Biochemist: The target is an ECF-subfamily RNA polymerase sigma-70 factor from Actinoplanes.

Its sequence: MNGLLDPPPEDRAPVAAPARTGADTFADFYRREIGGLVNFLVWMGADLADATDLAQETMIDAYRGWSGITFPRAWARRVASRKFVRRVTAAESAAELDADSPLLPVHHDTAEWEFQDEVIQLLRTLPWRQRQVMAWTLDGYRPIEIAEELRISPEAVRGNLRLARLALAAHIRAPGEGPQ

The starting nanobody, numbered sequentially: EVQLVESGGGLVQPGGSLRLSCAASGFDIDLLIMAWFRQAPGKEREGVSGIFNLNGRTYYADSVKGRFTISSDNAKNTVYLQMNSLRPEDTAVYYCARLRLPRRGSLDSYDAAYWGKGTLVTVSS

Folding the sequences together gives this model.
């Protein structure tokens, strides 16, 4: 049940009401996890508008089924990923045109945005399975957990990580070397 | 199967130095954010320093900038914290952590995916 109640932050109210209403516990989950879920989808290749929409749709599904979700962080990433794949597949079938994308919303955290853009560019160089495995890894998951979520072997996860490291090697600076 | 094992803590006089080590097993650190947190008695756990091994960027809390240096040795799967010019207020249990990619530019314990057991640093005469 670790996914239904996140460890409290130091500033979190100490009174955890014994009434486990889905709305109260879900509201804490939403607040803590919505940003990370959007980032996860962007790492997978969604533009910000799509990532935001898919994350909100996923959170609505999480709210509706809250009492039945044991590990909501991983659950949300799995559900959102499936929604993204469906959207990409539907767009390819419909020959969707993105001629006039609106300007992406400026993020409230400029430093975080700059950091994310660098990560996004690196991940976009990877084939799909490697990008998937990297996104889960950057979100703190172990290979065995990723294998379970993606329904592949732990050896396949580790193999994809090795290939991703090789593909990204040109972007990793040598120890002690930096710009002048 | 995941382990983070800190070492190098101990008793040191003010102005002294210590080097902490965090050996990771069960995953490779070379694409990840690794961080040090500390918790003084009666205080909340706070971020000290972090390193994103994918791009080499480092982060320091204001209270330790210029005194502490984070580094990693990816071949040994180990993260280090060189602590110089130690002060009594640096006394704490120091924890190594593997972080998720942060939502913000600061170190937040909520973003820790895994914690070590901690190593005690005491700075006292």

Structural biologist: All structures and outcomes here are computed predictions about the interface, not measurements.

Biochemist: What does F52V+Y110H do?

Structural biologist: The predicted effect is negative. In CDR2, Phe52 covers the target's Phe115, Val119 and Leu138, while the smaller valine reaches only Phe115. In CDR3, histidine loses Tyr110's packing against target Arg32 and hydrogen bond to Glu33. The pose shifts, and either loss could be responsible.

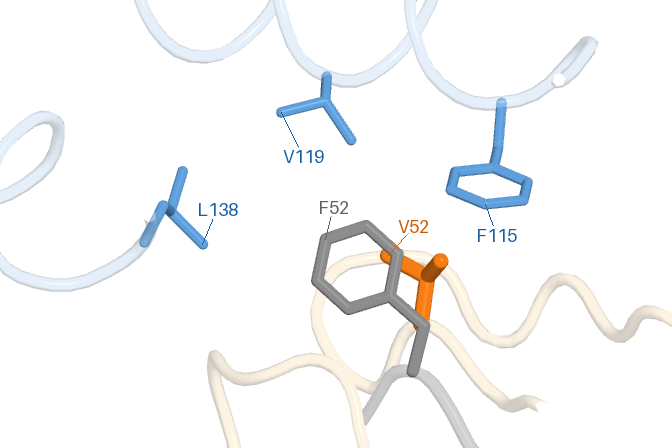
F52V, with the old side chain gray, the new one orange, and target Phe115, Val119 and Leu138 blue. Each close-up shows one of several predicted models, with close polar atoms joined by dashes; the text follows the consensus of the predictions, so the two can differ.

Biochemist: And R100I+R104K, in CDR3?

Structural biologist: That is expected to hurt badly, and the nanobody can no longer be placed reliably. Its Arg100 lies against target Asp139 and the like-charged Arg73, while its Arg104 only grazes the target. Isoleucine may suit that polar setting poorly, but neither swap is isolated.

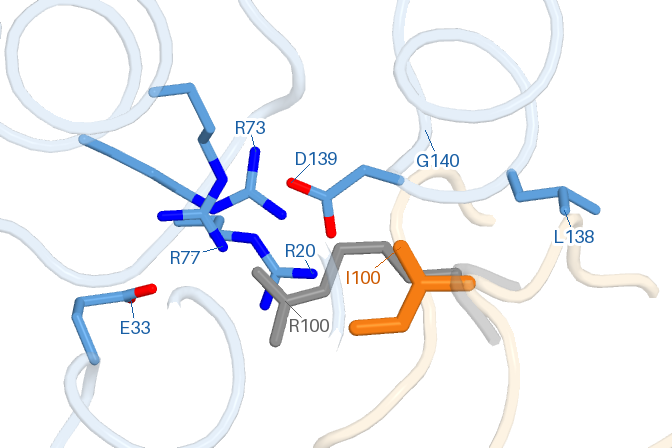
R100I amid target Arg73, Asp139 and Gly140.

Biochemist: How does D30E+R104G fare?

Structural biologist: The modelled interface deteriorates. Glutamate keeps the salt bridge from CDR1's Asp30 to target Arg165, and binder position 104 remains marginal, so the contacts offer no clear explanation.

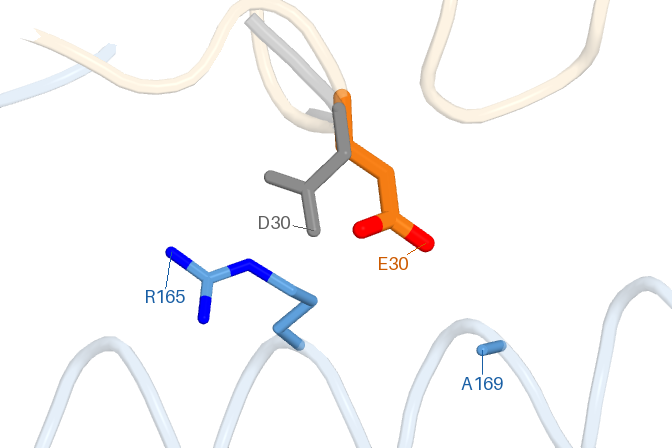
D30E beside target Arg165 and Ala169.

Biochemist: What about L54Y+R103Y?

Structural biologist: It is predicted to be very damaging, leaving no trustworthy pose. The binder's Leu54 rests on target Leu122, and its Arg103 hydrogen-bonds to the backbone of target Arg32. Rigid tyrosine rings may fit poorly at either site.

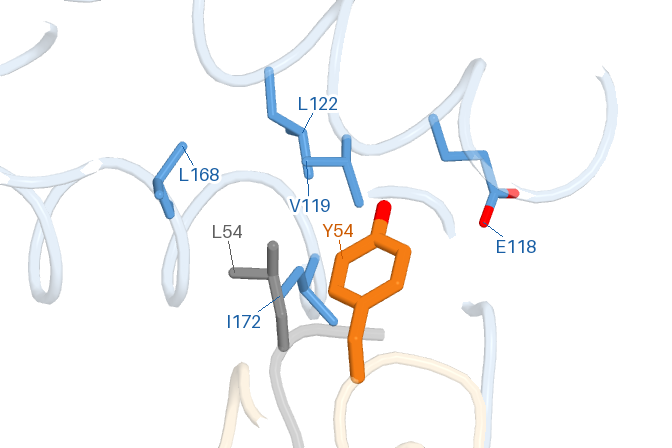
L54Y near target Leu122, Leu168 and Ile172.

Biochemist: What happens with L32V+Y114F?

Structural biologist: The modelled interface improves, and this candidate becomes the working design. In CDR1, valine loosens Leu32's contact with target Thr137. In CDR3, Phe114 still lies against target Arg142 but, lacking the hydroxyl, loses hydrogen bonds to Arg142 and Glu145. The pose shifts: binder Tyr110 loses its bond to target Glu33, while binder Leu54 reaches target Leu168. That hydrophobic gain may help, though the contacts hardly explain the result.

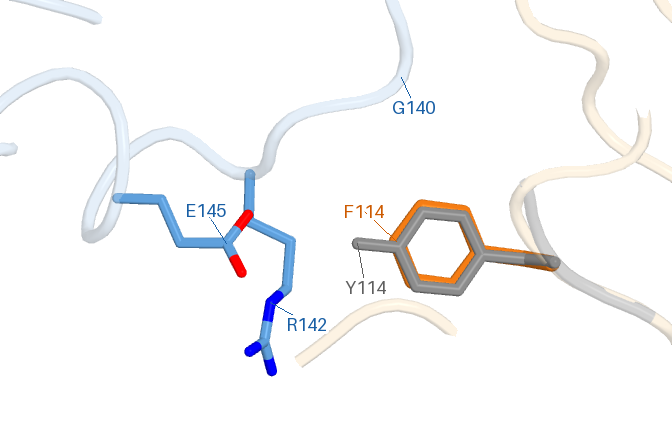
Y114F beside target Gly140, Arg142 and Glu145.

Biochemist: And P102S+A113E, in CDR3?

Structural biologist: The predicted effect is strongly negative, with no dependable placement. Binder Pro102 sits on target Phe115 and makes a backbone hydrogen bond with Gln116, while binder Ala113 meets target Gly140. Serine may loosen the loop, or glutamate may crowd a tight spot.

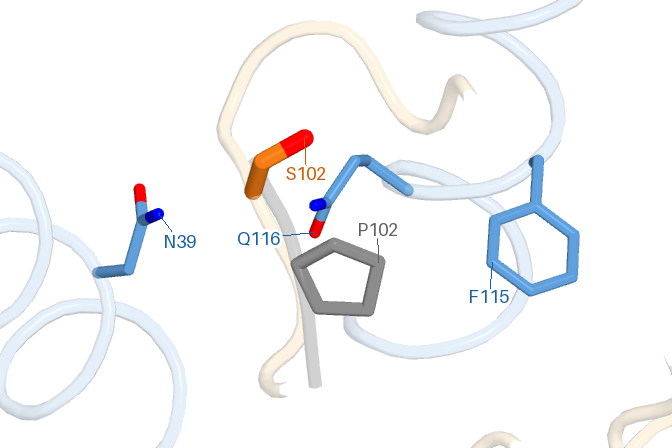
P102S with target Asn39, Phe115 and Gln116.

Biochemist: What comes of D28T+P102L?

Structural biologist: It is predicted to impair binding severely, and the pose becomes uncertain. Threonine removes the charge that pairs CDR1's Asp28 with target Arg165, and CDR3 again loses its proline. Either could matter.

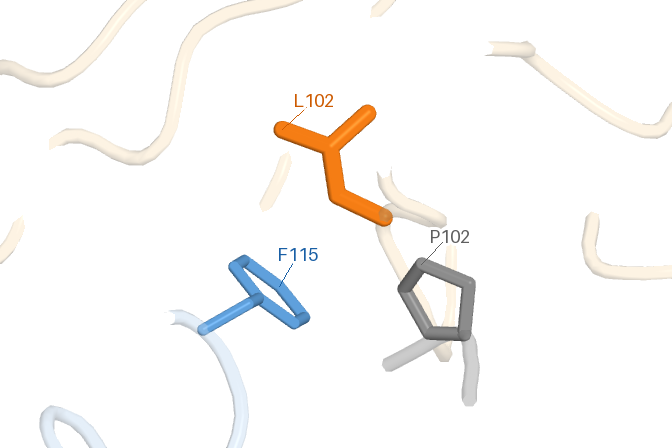
P102L near target Phe115, with the variant laid onto the earlier design's pose.

Biochemist: How about G26D+N55T?

Structural biologist: This pair is expected to help, and both swaps carry forward. In CDR1, Gly26 only brushes target Pro143, whereas aspartate forms a salt bridge with target Arg158. In CDR2, threonine trades Asn55's hydrogen bond with target Glu118 for packing. The pose shifts, and binder Phe114 picks up target Val15. The new charge pair plausibly contributes, but cannot take sole credit.

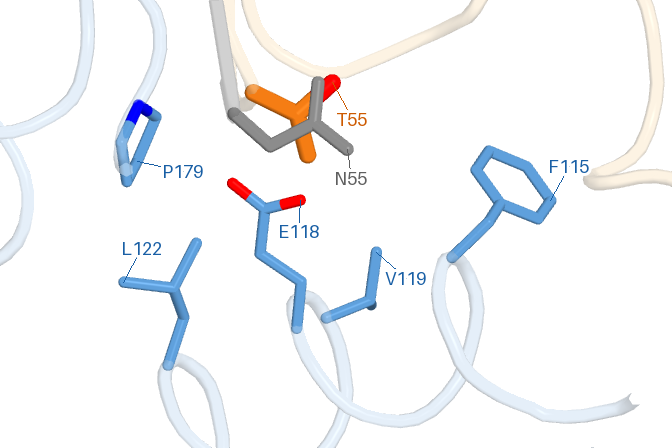
N55T among target Glu118, Val119 and Leu122.

Biochemist: What does L31I+R103T change?

Structural biologist: It is predicted to be tolerated, without real gain, so the working design stays. At CDR1 position 31, isoleucine keeps target Met134 and Arg165 and exchanges Leu161 for Thr137. Threonine loosens binder Arg103's contact with target Gly35, and binder Asp30 loses its packing against Arg165. These particular contacts seem negotiable.

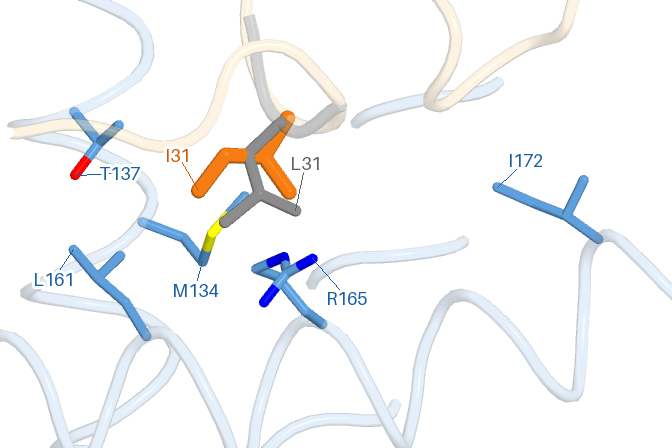
L31I among target Met134, Thr137, Leu161 and Arg165.

Biochemist: And I33V+L101F?

Structural biologist: The predicted effect is neutral, and neither swap is kept. CDR1 position 33 loses only a glancing contact. In CDR3, phenylalanine preserves Leu101's packing against target Trp43, Phe115, Gln116 and Val119, plus its backbone hydrogen bond with Leu138, and adds packing on that leucine. This largely hydrophobic patch apparently accepts either side chain.

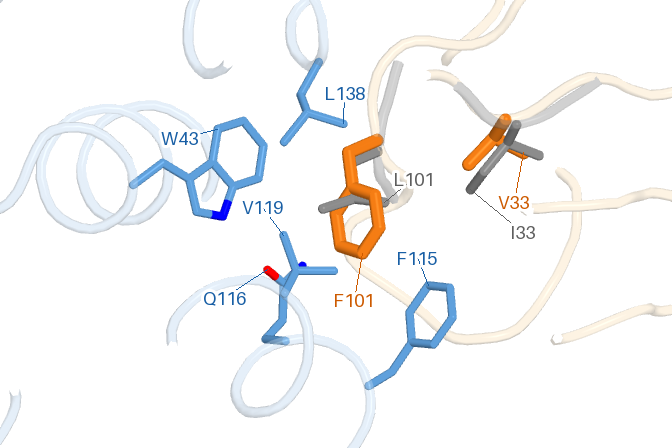
I33V+L101F with target Trp43, Phe115, Val119 and Leu138.

Biochemist: Where does R100N+P102L lead?

Structural biologist: The modelled interface deteriorates sharply, with no credible pose. The swaps replace the arginine lying against target Asp139 and the proline on target Phe115. Every candidate lacking that proline fares badly, suggesting it shapes CDR3, though it never changes alone.

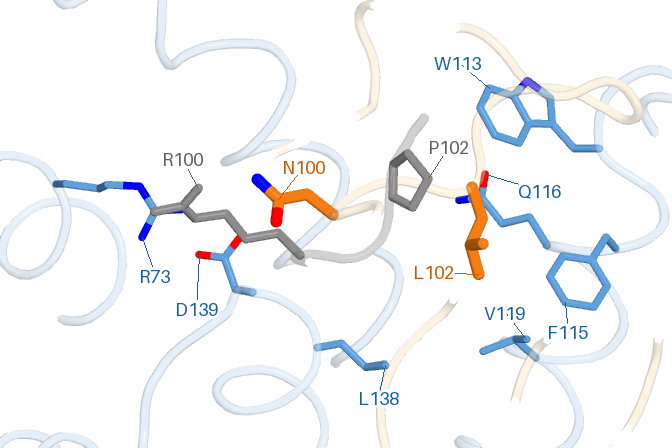
R100N+P102L with target Arg73, Phe115, Gln116 and Asp139.

Biochemist: What about R57K+G105E?

Structural biologist: It is predicted to be advantageous and becomes the working design. In CDR2, lysine retains Arg57's salt bridge to target Glu118. In CDR3, Gly105 has no stable contact, but glutamate leans on target Phe115, perhaps through its methylene groups. Binder Arg103 also gains a backbone hydrogen bond to target Gln116. These additions may explain the pair's benefit.

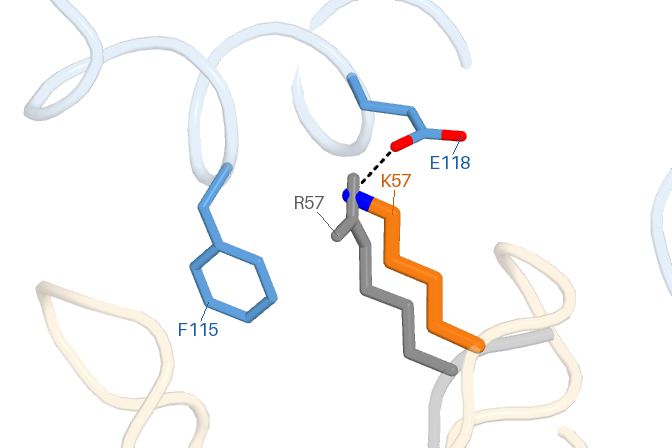
R57K beside target Phe115 and Glu118.

Biochemist: How does D30E+R100Y do?

Structural biologist: It is expected to hurt greatly. Binder Glu30 keeps the bridge to target Arg165 but loses Ile172. Tyrosine removes the like-charge pairing with target Arg73 and adds contact with Gly140, yet the pose shifts. Binder Leu54 leaves target Leu122, and binder Arg103 loses its bond to Gln116. Those losses may outweigh any local relief.

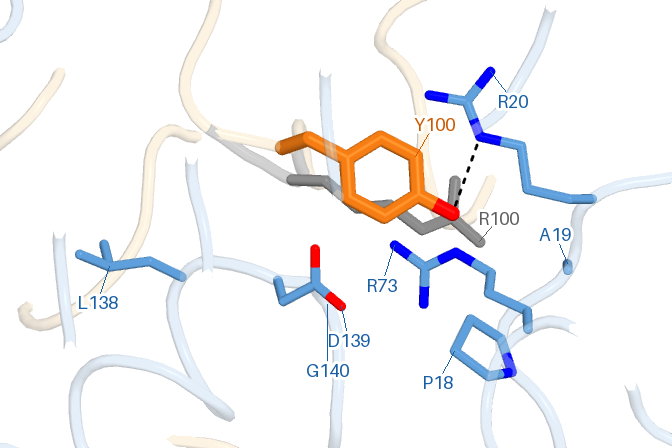
R100Y amid target Arg73, Asp139 and Gly140.

Biochemist: And L31V+L54R?

Structural biologist: This candidate is predicted to be highly damaging and yields no reliable pose. Binder Leu31 contacts target Met134 and Leu161, which valine may struggle to reach. Binder Leu54 nestles among target Leu122, Leu168 and Ile172, probably a poor place for a charge.

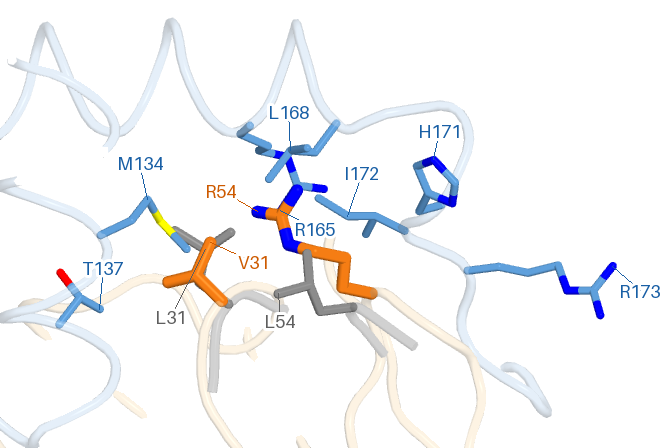
L31V+L54R laid onto the earlier design's pose, near target Met134, Leu168 and Ile172.

Biochemist: What does R98H+A113S do?

Structural biologist: It is predicted to impair binding. Both CDR3 positions still touch target Gly140, but histidine loses Arg98's hydrogen bonds to the backbone of target Thr137 and Tyr141. Its shorter reach is a likely cause, though serine may contribute.

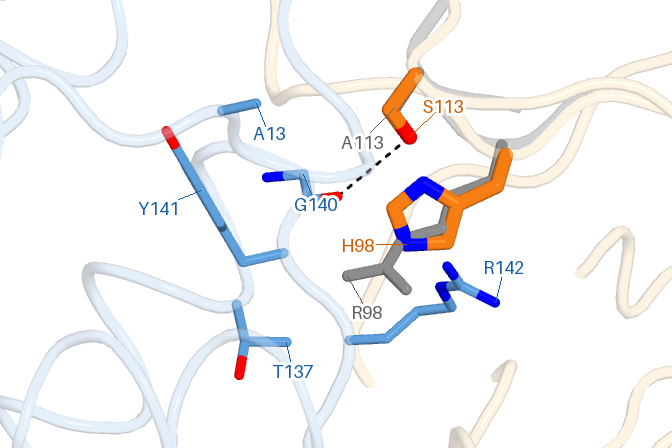
R98H+A113S beside target Thr137, Gly140 and Tyr141.

Biochemist: Which design is best overall?

Structural biologist: The one carrying G26D+L32V+N55T+R57K+G105E+Y114F. Its interface is confidently modelled and predicted to be far better than the starting one.

Its sequence: EVQLVESGGGLVQPGGSLRLSCAASDFDIDLVIMAWFRQAPGKEREGVSGIFNLTGKTYYADSVKGRFTISSDNAKNTVYLQMNSLRPEDTAVYYCARLRLPRRESLDSYDAAFWGKGTLVTVSS

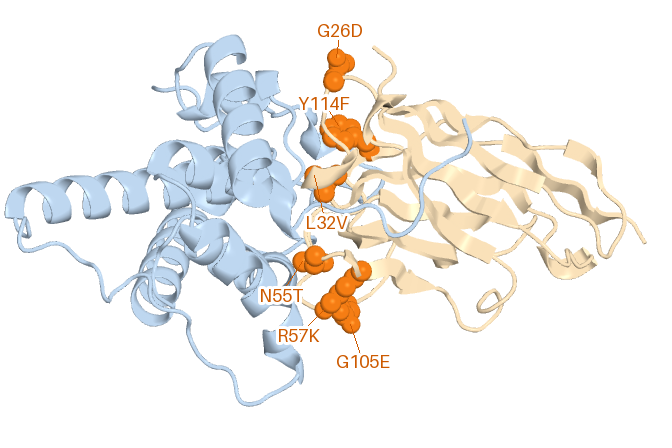
The final complex, with the target pale blue, the binder pale orange and side chains that differ from the start as orange spheres.

Biochemist: So what does this target want from a binder?

Structural biologist: The predictions favor hydrophobic packing supported by charge pairs, although paired swaps leave individual contributions uncertain. In CDR3, that means leucine or phenylalanine at 101 against target Trp43, Phe115, Val119 and Leu138, proline at 102, and arginine at 98 to reach the target backbone. Binder Phe52, Leu54 and leucine or isoleucine at 31 cover further nonpolar surface, while binder Glu105 and Phe114 rest on target Phe115 and Arg142, respectively. Aspartates at binder positions 28 and 30 pair with target Arg165, and a basic residue at 57 pairs with target Glu118.

The predictions disfavor candidates that shrink the binder's Phe52, put tyrosine or arginine at 54, lengthen Asp30, enlarge Ala113, or replace Arg98 or Pro102. They also favor keeping binder Arg100, despite its like-charged neighbor on the target.